# A minibinder on the helices and edge strand of a HEPN domain

A methionine projects from a helix at this site on the target, a HEPN domain-containing protein, with phenylalanines and an exposed β-strand nearby. The binder has 72 residues. All structures here are modeled, and the effects on binding are computed estimates that no experiment has tested.

Target sequence: MIEFEESVSTPESWFRQSWEMYEASKALYEVFSDREPIQSEHDNYRRVGAMKGAMLLLGLSAENALKGAFVFQSKPDLSKDRLDPKHFHKIAHDLSDVARKLDLDLTESQRDLLERLTIFVQWASKYQAPLRKSEHEKASGKMKLVYPSDYELVEDLISDLRNNSGFDETYGWPYKS

Starting binder: ENVINFLIFAKTQDLDEIKKILKETFPEFDIDIDDFGSAFKIEFPYPKDSTLSEDELDEISKFILELVEKYK

Predicted complex (target, then binder):
Amino acid sequence: MIEFEESVSTPESWFRQSWEMYEASKALYEVFSDREPIQSEHDNYRRVGAMKGAMLLLGLSAENALKGAFVFQSKPDLSKDRLDPKHFHKIAHDLSDVARKLDLDLTESQRDLLERLTIFVQWASKYQAPLRKSEHEKASGKMKLVYPSDYELVEDLISDLRNNSGFDETYGWPYKS
Amino acid sequence: ENVINFLIFAKTQDLDEIKKILKETFPEFDIDIDDFGSAFKIEFPYPKDSTLSEDELDEISKFILELVEKYK
């Protein structure tokens, strides 16, 4: 049985979720990239939905890795048997902002990728349009996915953050659940 | 190789013309369009060891997106 405090304060749990989202995104990319002919309205829905889903899950993969690193650096206060939702929820969907708050030294390619994924995590995978015209204008030029490079960048991000959050590549996570 | 997938959440009747212009403009790249009906993607493949700079990729991206905007 996993205690609530152990689950949310253990970097391993966040990085496991990150890898699960990463792999789910890759599965949807295969559906998105499959050139089978569109024979029905639902074939169209499937391809477009897979496109949006792949971007959403890749963004959530990056988000969970960033949260794992945040938990490692900043050990959340659980004295009230809960996470402080204002602190985590406010920064959860602006991936560039979370990376900045972690003081990460991102490459230009990593920075660009987090900016593009933020758009999909915030609205582009969820809704037809954002709440404001200015948000729509900020998305200009960011509606793209570079395969396999974007997946490789997220994989590298997860691995790098994990290795700085208590994971050892030879011995794995420290002995605890 | 890398493939840039430009995601266009719009419908156009001019996909054949867009594809023709892209192939004429970038004959060294195997550009293609994958049409879903209510959306489409433009596929721009390039080698991972390409000599294209990030600035050159940005210029190509701007051209492609402006071309799409013209035909919306």

The methionine is target M51, and the starting binder sets L7, F9 and F36 against it. The binder's first strand pairs with target residues M143 to Y147. Each trial mutates the running best, initially this starting design.

## The helical face around target M51

In trial 1, the binder bearing A39L is predicted to perform like the running best. A39, on the binder's third strand, only grazes target V48 and M51, whereas leucine rests against V48. Losses elsewhere, including the salt bridge from binder D34 to target R47, may offset the added packing. The mutation is not kept.

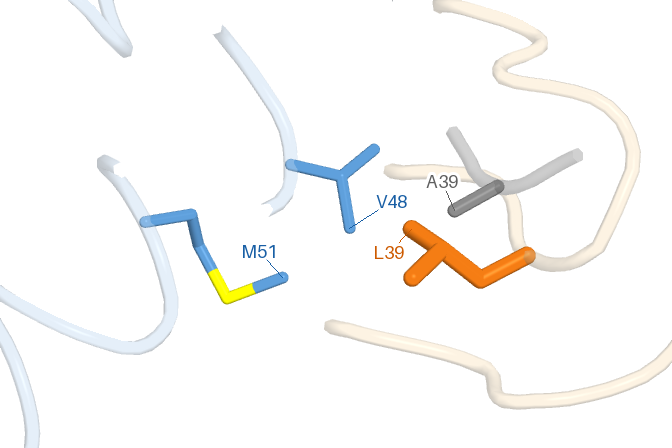
A39L beside target V48 and M51, with the old side chain in gray, the new one in orange and target residues in blue. Dashes in these pictures mark polar contacts in a single prediction; the text goes by what most predictions agree on, which may be fewer bonds.

As for F9M in trial 2, the modeled binder ends up binding worse. F9, in the loop after the first strand, lies against target M51 and K52. Methionine keeps K52 but trades M51 for V48, suggesting that a flexible chain fills this spot less well than a broad ring.

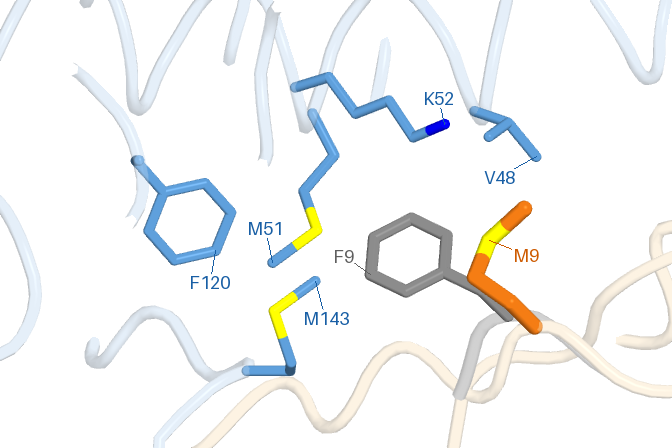
F9M with target V48, M51, K52, F120 and M143.

Trial 3, N5R+E54Q, is predicted to enhance affinity and becomes the running best. The pose shifts and the strands pair in a new register: the backbone hydrogen bond to target L145 passes from binder position 5 to L7. R5 now pairs with target Y147, leans on Y29 and S33, and hydrogen-bonds to Y29. On the binder's second helix, Q54 gives up the hydrogen bond E54 made to target S109. Neither mutation can be credited separately.

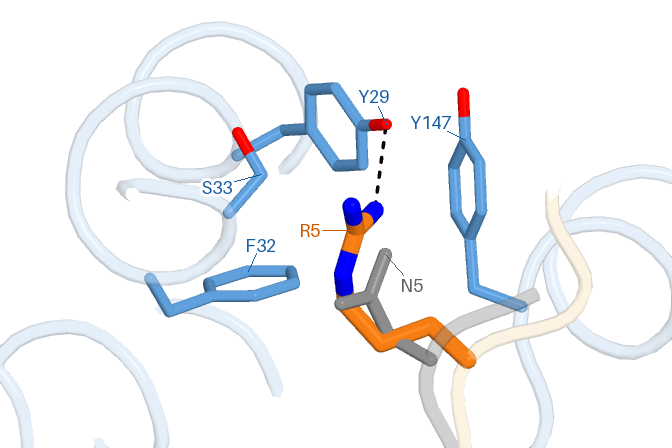
N5R with target Y29, F32, S33 and Y147, the old binder overlaid on the new pose.

Given F9M alone in trial 4, predicted binding drops. In the new pose, F9 nestles among target M51, K52, M55, F120 and M143, and its backbone hydrogen-bonds to M143. Methionine preserves that bond but loses M51 and F120, so the ring probably matters for its reach across this largely nonpolar pocket.

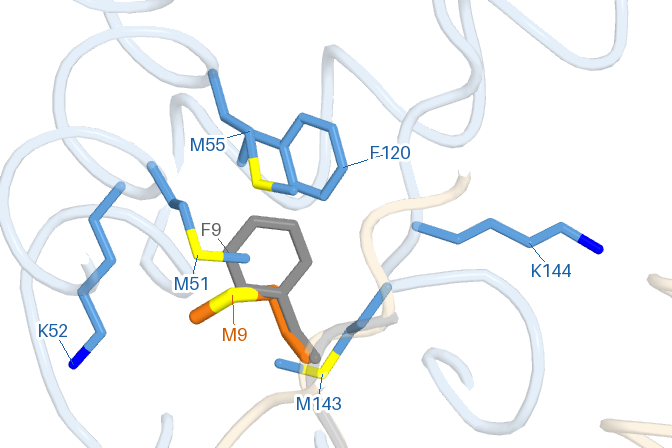
F9M among target M51, K52, M55, F120, M143 and K144.

Adding F9M+D55K in trial 5 should make binding weaker. M9 holds on to target M51 this time but still misses F120. Position 55, on the binder's second helix, has no lasting target contact with either charge, which leaves the missing ring as the likelier cause.

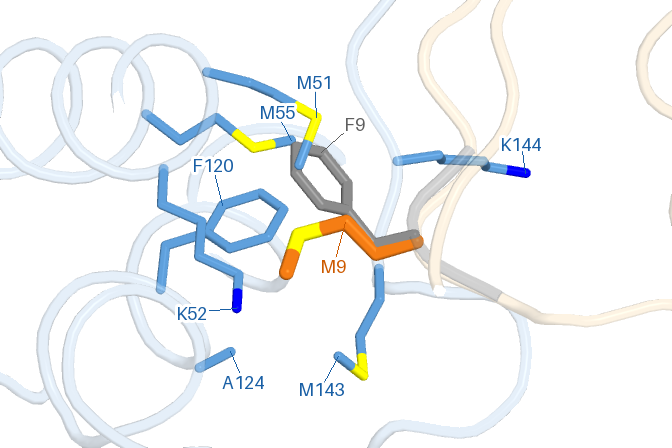
F9M among target M51, K52, M55, F120, A124, M143 and K144.

## The binder's ends, first strand and second helix

With E1D+E69Q in trial 6, the binder's predicted hold loosens sharply. The shorter D1 loses the salt bridge from E1 to target R35, and Q69, near the end of the second helix, loses a faint contact with target G141. The pose shifts, with binder V3 replacing R5 opposite target Y147, as in the starting register. This trial alone cannot separate the two mutations.

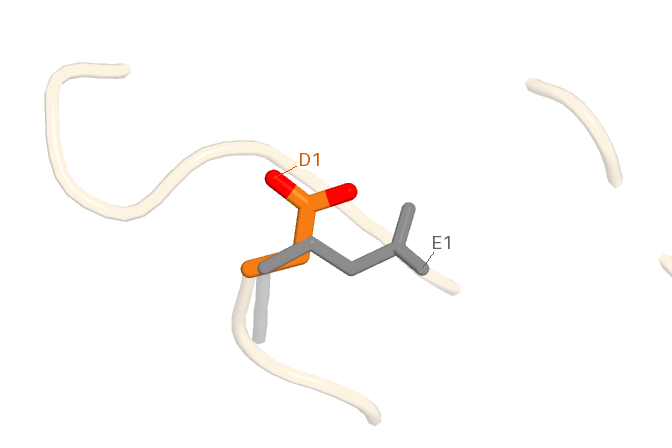
E1D, with the old binder overlaid on the new pose and no target residue near enough to draw.

In trial 7, the binder bearing D58L is expected to match the running best, which stays in place. Neither aspartate nor leucine at this second-helix position makes sustained contact with the target, so the added nonpolar surface apparently has nothing to bury against.

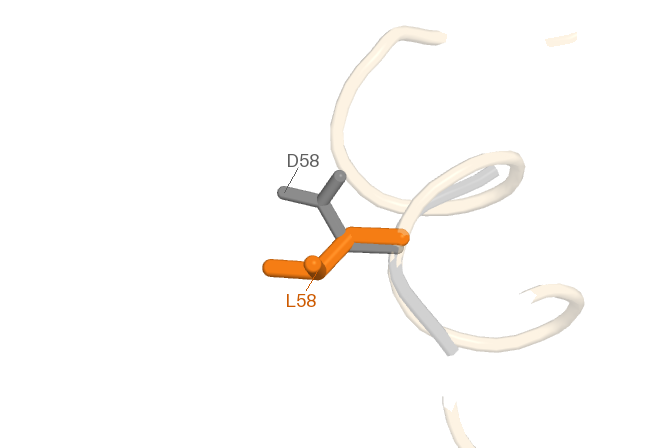
D58L, with no target residue near enough to draw.

As for I4V+F9M in trial 8, the binder is predicted to bind worse. Isoleucine and valine at position 4 of the first strand both merely brush target V146 and Y147. M9 again fails to reach target F120, and binder R5 loses its packing against target Y29. The result resembles that of F9M alone.

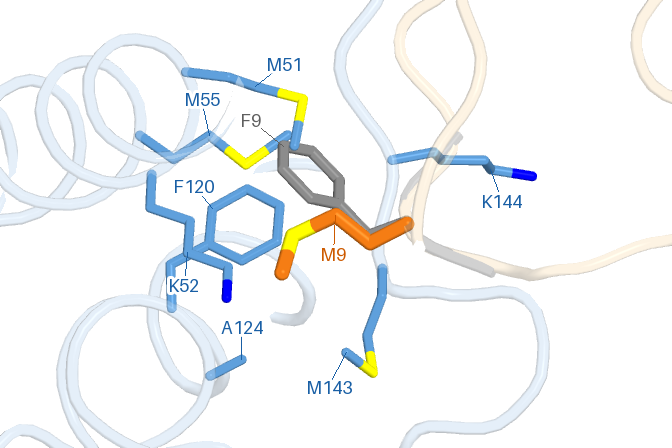
F9M with target M51, K52, M55, F120, A124, M143 and K144.

Trial 9, E69S, brings a large predicted loss of affinity. Serine gives up only a glancing contact with target G141, too little to explain the result. However, the pose shifts as in trial 6, with binder V3 pairing with target Y147 and R5 leaving Y29. E69 may support the newer register indirectly.

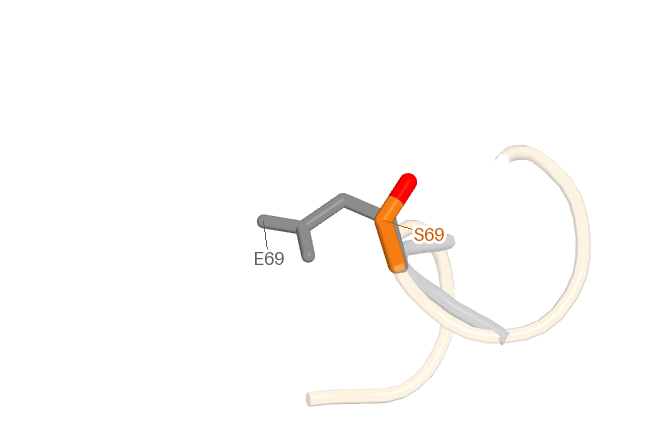
E69S, with the old binder overlaid on the new pose and no target residue near enough to draw.

Given E1Q in trial 10, computed binding stays level, and the mutation is not kept. Neutral glutamine loses the salt bridge to target R35 at little apparent cost, as is common for ion pairs at flexible chain ends. This points toward E69Q as the main problem in trial 6, though D1 is never tried alone.

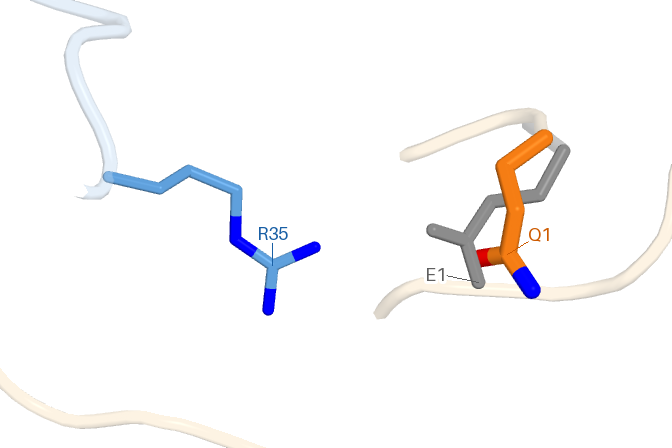
E1Q beside target R35.

Adding L7F+L65F in trial 11 should make binding much weaker. F7 keeps leucine's contacts with target F32, M51 and L145 and adds F120, M143 and K144, but its backbone bond moves from L145 to M143. On the second helix, F65 trades target V146 for G141 and M143, while binder R5 loses target Y29 and S33. Extra bulk at either position may push the strand out of register.

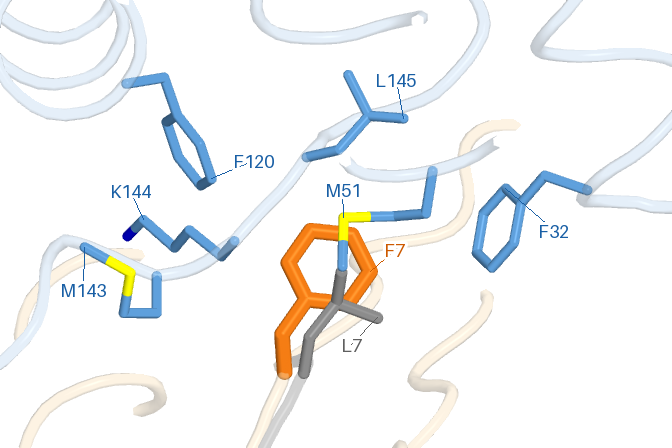
L7F with target F32, M51, F120, M143, K144 and L145, the old binder overlaid on the new pose.

## The surface around target F32 and V48

With F9M+K41E in trial 12, the modeled hold loosens. The pose shifts, and M9 leaves most of the pocket, touching only target V48 and K52. On the third strand, K41 lies against target M51 and hydrogen-bonds to the backbone of target F32 and D34. Glutamate cannot donate such bonds and simply rests on F32. Since F9M is unfavorable by itself, the cost of K41E is uncertain.

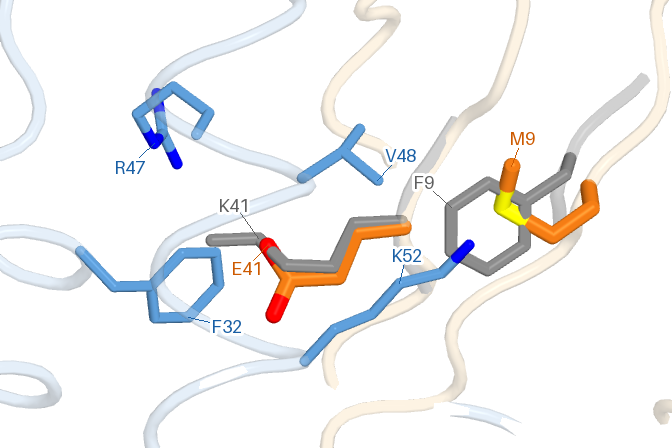
F9M+K41E with target F32, R47, V48 and K52, the old binder overlaid on the new pose.

In trial 13, the binder bearing D30S+F36L is predicted to underperform the running best. F36, in the loop between the second and third strands, spans target I38, N44, R47, V48 and M51. Leucine retains the backbone hydrogen bond to N44 but no longer packs against N44 or R47. Loop residue D30 only skims target R35 and serine lacks even that contact, so the smaller side chain at 36 is the more plausible cause.

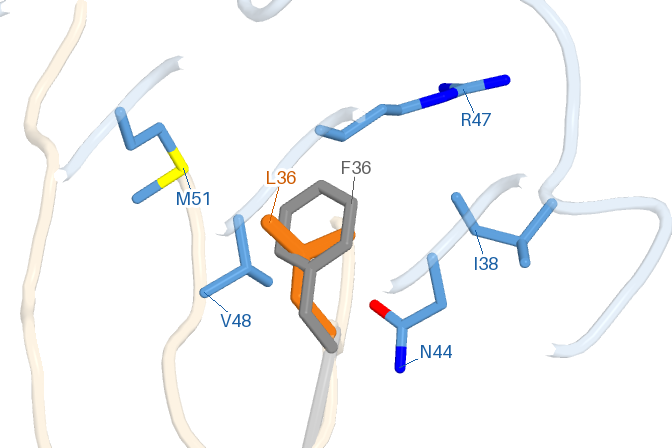
F36L with target I38, N44, R47, V48 and M51.

As for F36Q in trial 14, the binder is expected to bind worse. Glutamine keeps only target I38 and loses the backbone bond to N44. The pose shifts, placing binder K41 near the like charge of target R47. A polar amide seems a poor substitute for a ring on this partly hydrophobic surface.

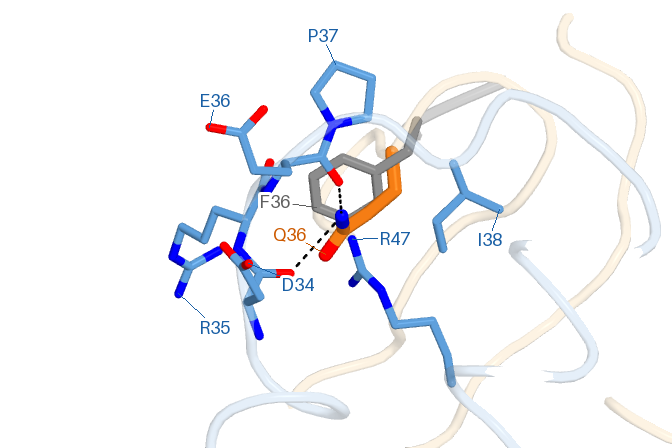
F36Q with target D34, R35, E36, P37, I38 and R47, the old binder overlaid on the new pose.

Trial 15, L7I+A39L, raises predicted affinity and becomes the running best. Isoleucine, whose β-branching suits strands, keeps leucine's packing on target F32, M51 and L145 and its backbone bond to L145. Where A39 has no stable contact, L39 reaches target F32, V48 and M51. Binder F36 and K41 also settle onto F32, although R5 loses target Y29 and S33. Fuller hydrophobic packing is a likely explanation, but A39L alone is neutral in the starting pose and neither mutation is isolated in this one.

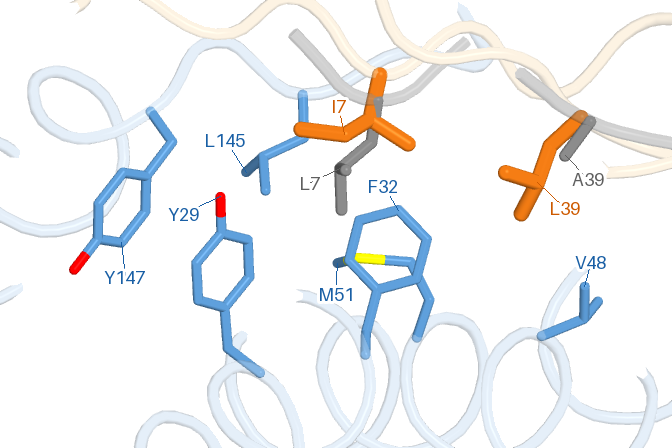
L7I+A39L with target Y29, F32, V48, M51, L145 and Y147.

Given F36G in trial 16, predicted binding falls steeply. F36 now covers target F32, I38 and V48, with its backbone bonded to N44. With glycine, the complex cannot be modeled reliably, so no new contacts can be described. Removing the ring and making the loop more flexible may both contribute.

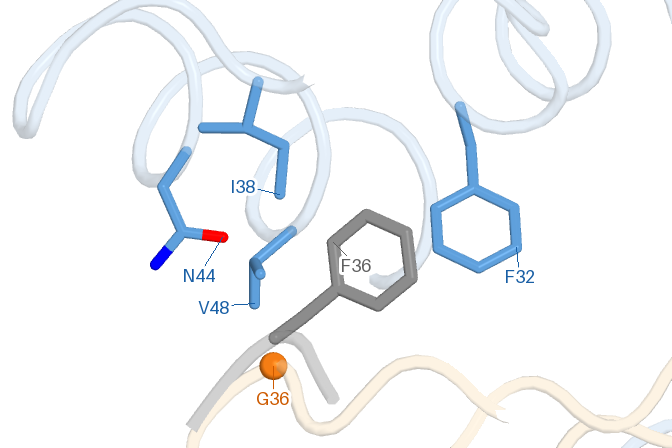
F36G with target F32, I38, N44 and V48.

## Along the target's edge strand

Adding R5S in trial 17 should make binding tighter, and this variant becomes the running best. Having lost target Y29 in trial 15, R5 lies against target Y147 and close to the positive charge of target R35. Serine keeps the backbone bond to Y147 without that charge, and binder I7 gains contact with Y29. Relief of repulsion and room for I7 are both plausible reasons.

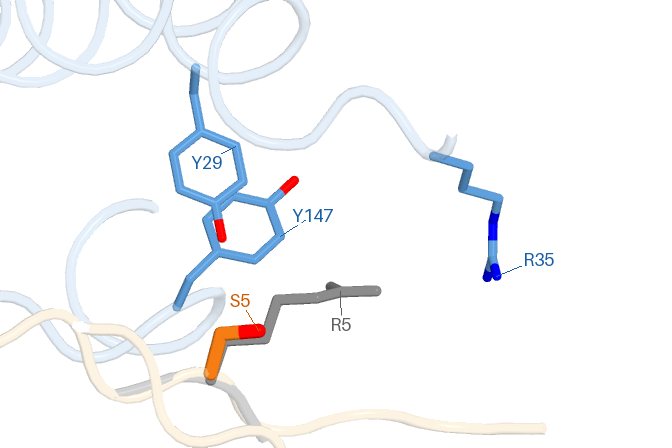
R5S with target Y29, R35 and Y147.

With K62N+L65A in trial 18, the predicted hold is essentially unchanged, and the pair is not kept. On the second helix, N62 hydrogen-bonds to target K144, where lysine has no persistent contact. A65 sits against target G141, replacing leucine's light touch on K144 and V146. Binder Q54 and D58 also gain hydrogen bonds, to target S149 and S109 respectively, but such peripheral bonds may do little more than replace bonds to water.

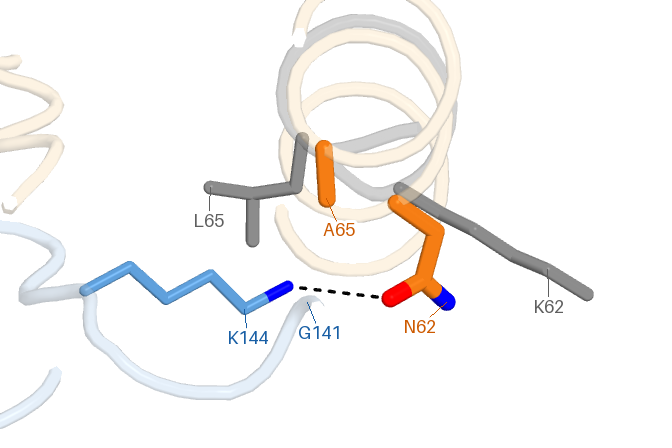
K62N+L65A with target G141 and K144, the old binder overlaid on the new pose.

## What the target wants

The overall best is the design from trial 17, carrying N5S+L7I+A39L+E54Q relative to the start. It is predicted to bind far better than the starting binder, and its interface is modeled with confidence.

Final binder: ENVISFIIFAKTQDLDEIKKILKETFPEFDIDIDDFGSLFKIEFPYPKDSTLSQDELDEISKFILELVEKYK

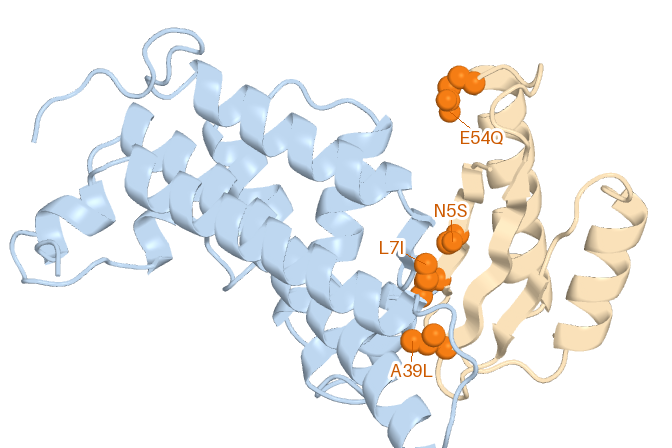
The whole final complex, with the target in pale blue, the binder in pale orange and side chains that differ from the start as orange spheres.

The predictions favor a paired strand beside a hydrophobic cluster. Binder S5, I7 and F9 make backbone hydrogen bonds to target Y147, L145 and M143 respectively, while F6 rests on target V146. Position 9 prefers phenylalanine to methionine in the pocket by target M51, M55 and F120. Position 36 also prefers phenylalanine, covering target F32, I38 and V48. Aliphatic side chains at 7 and 39, favorable as a pair, enclose target F32 and M51, with binder K41 also against F32. Once that pair is present, position 5 does better with small, uncharged serine than with arginine near target R35.

The models argue against smaller or polar residues at binder position 36, against phenylalanines at 7 and 65 together, and against replacing E69, despite its scant direct contact. Changes that return the strand to its starting register fare poorly, while the terminal salt bridge and extra hydrogen bonds from the second helix appear to add little.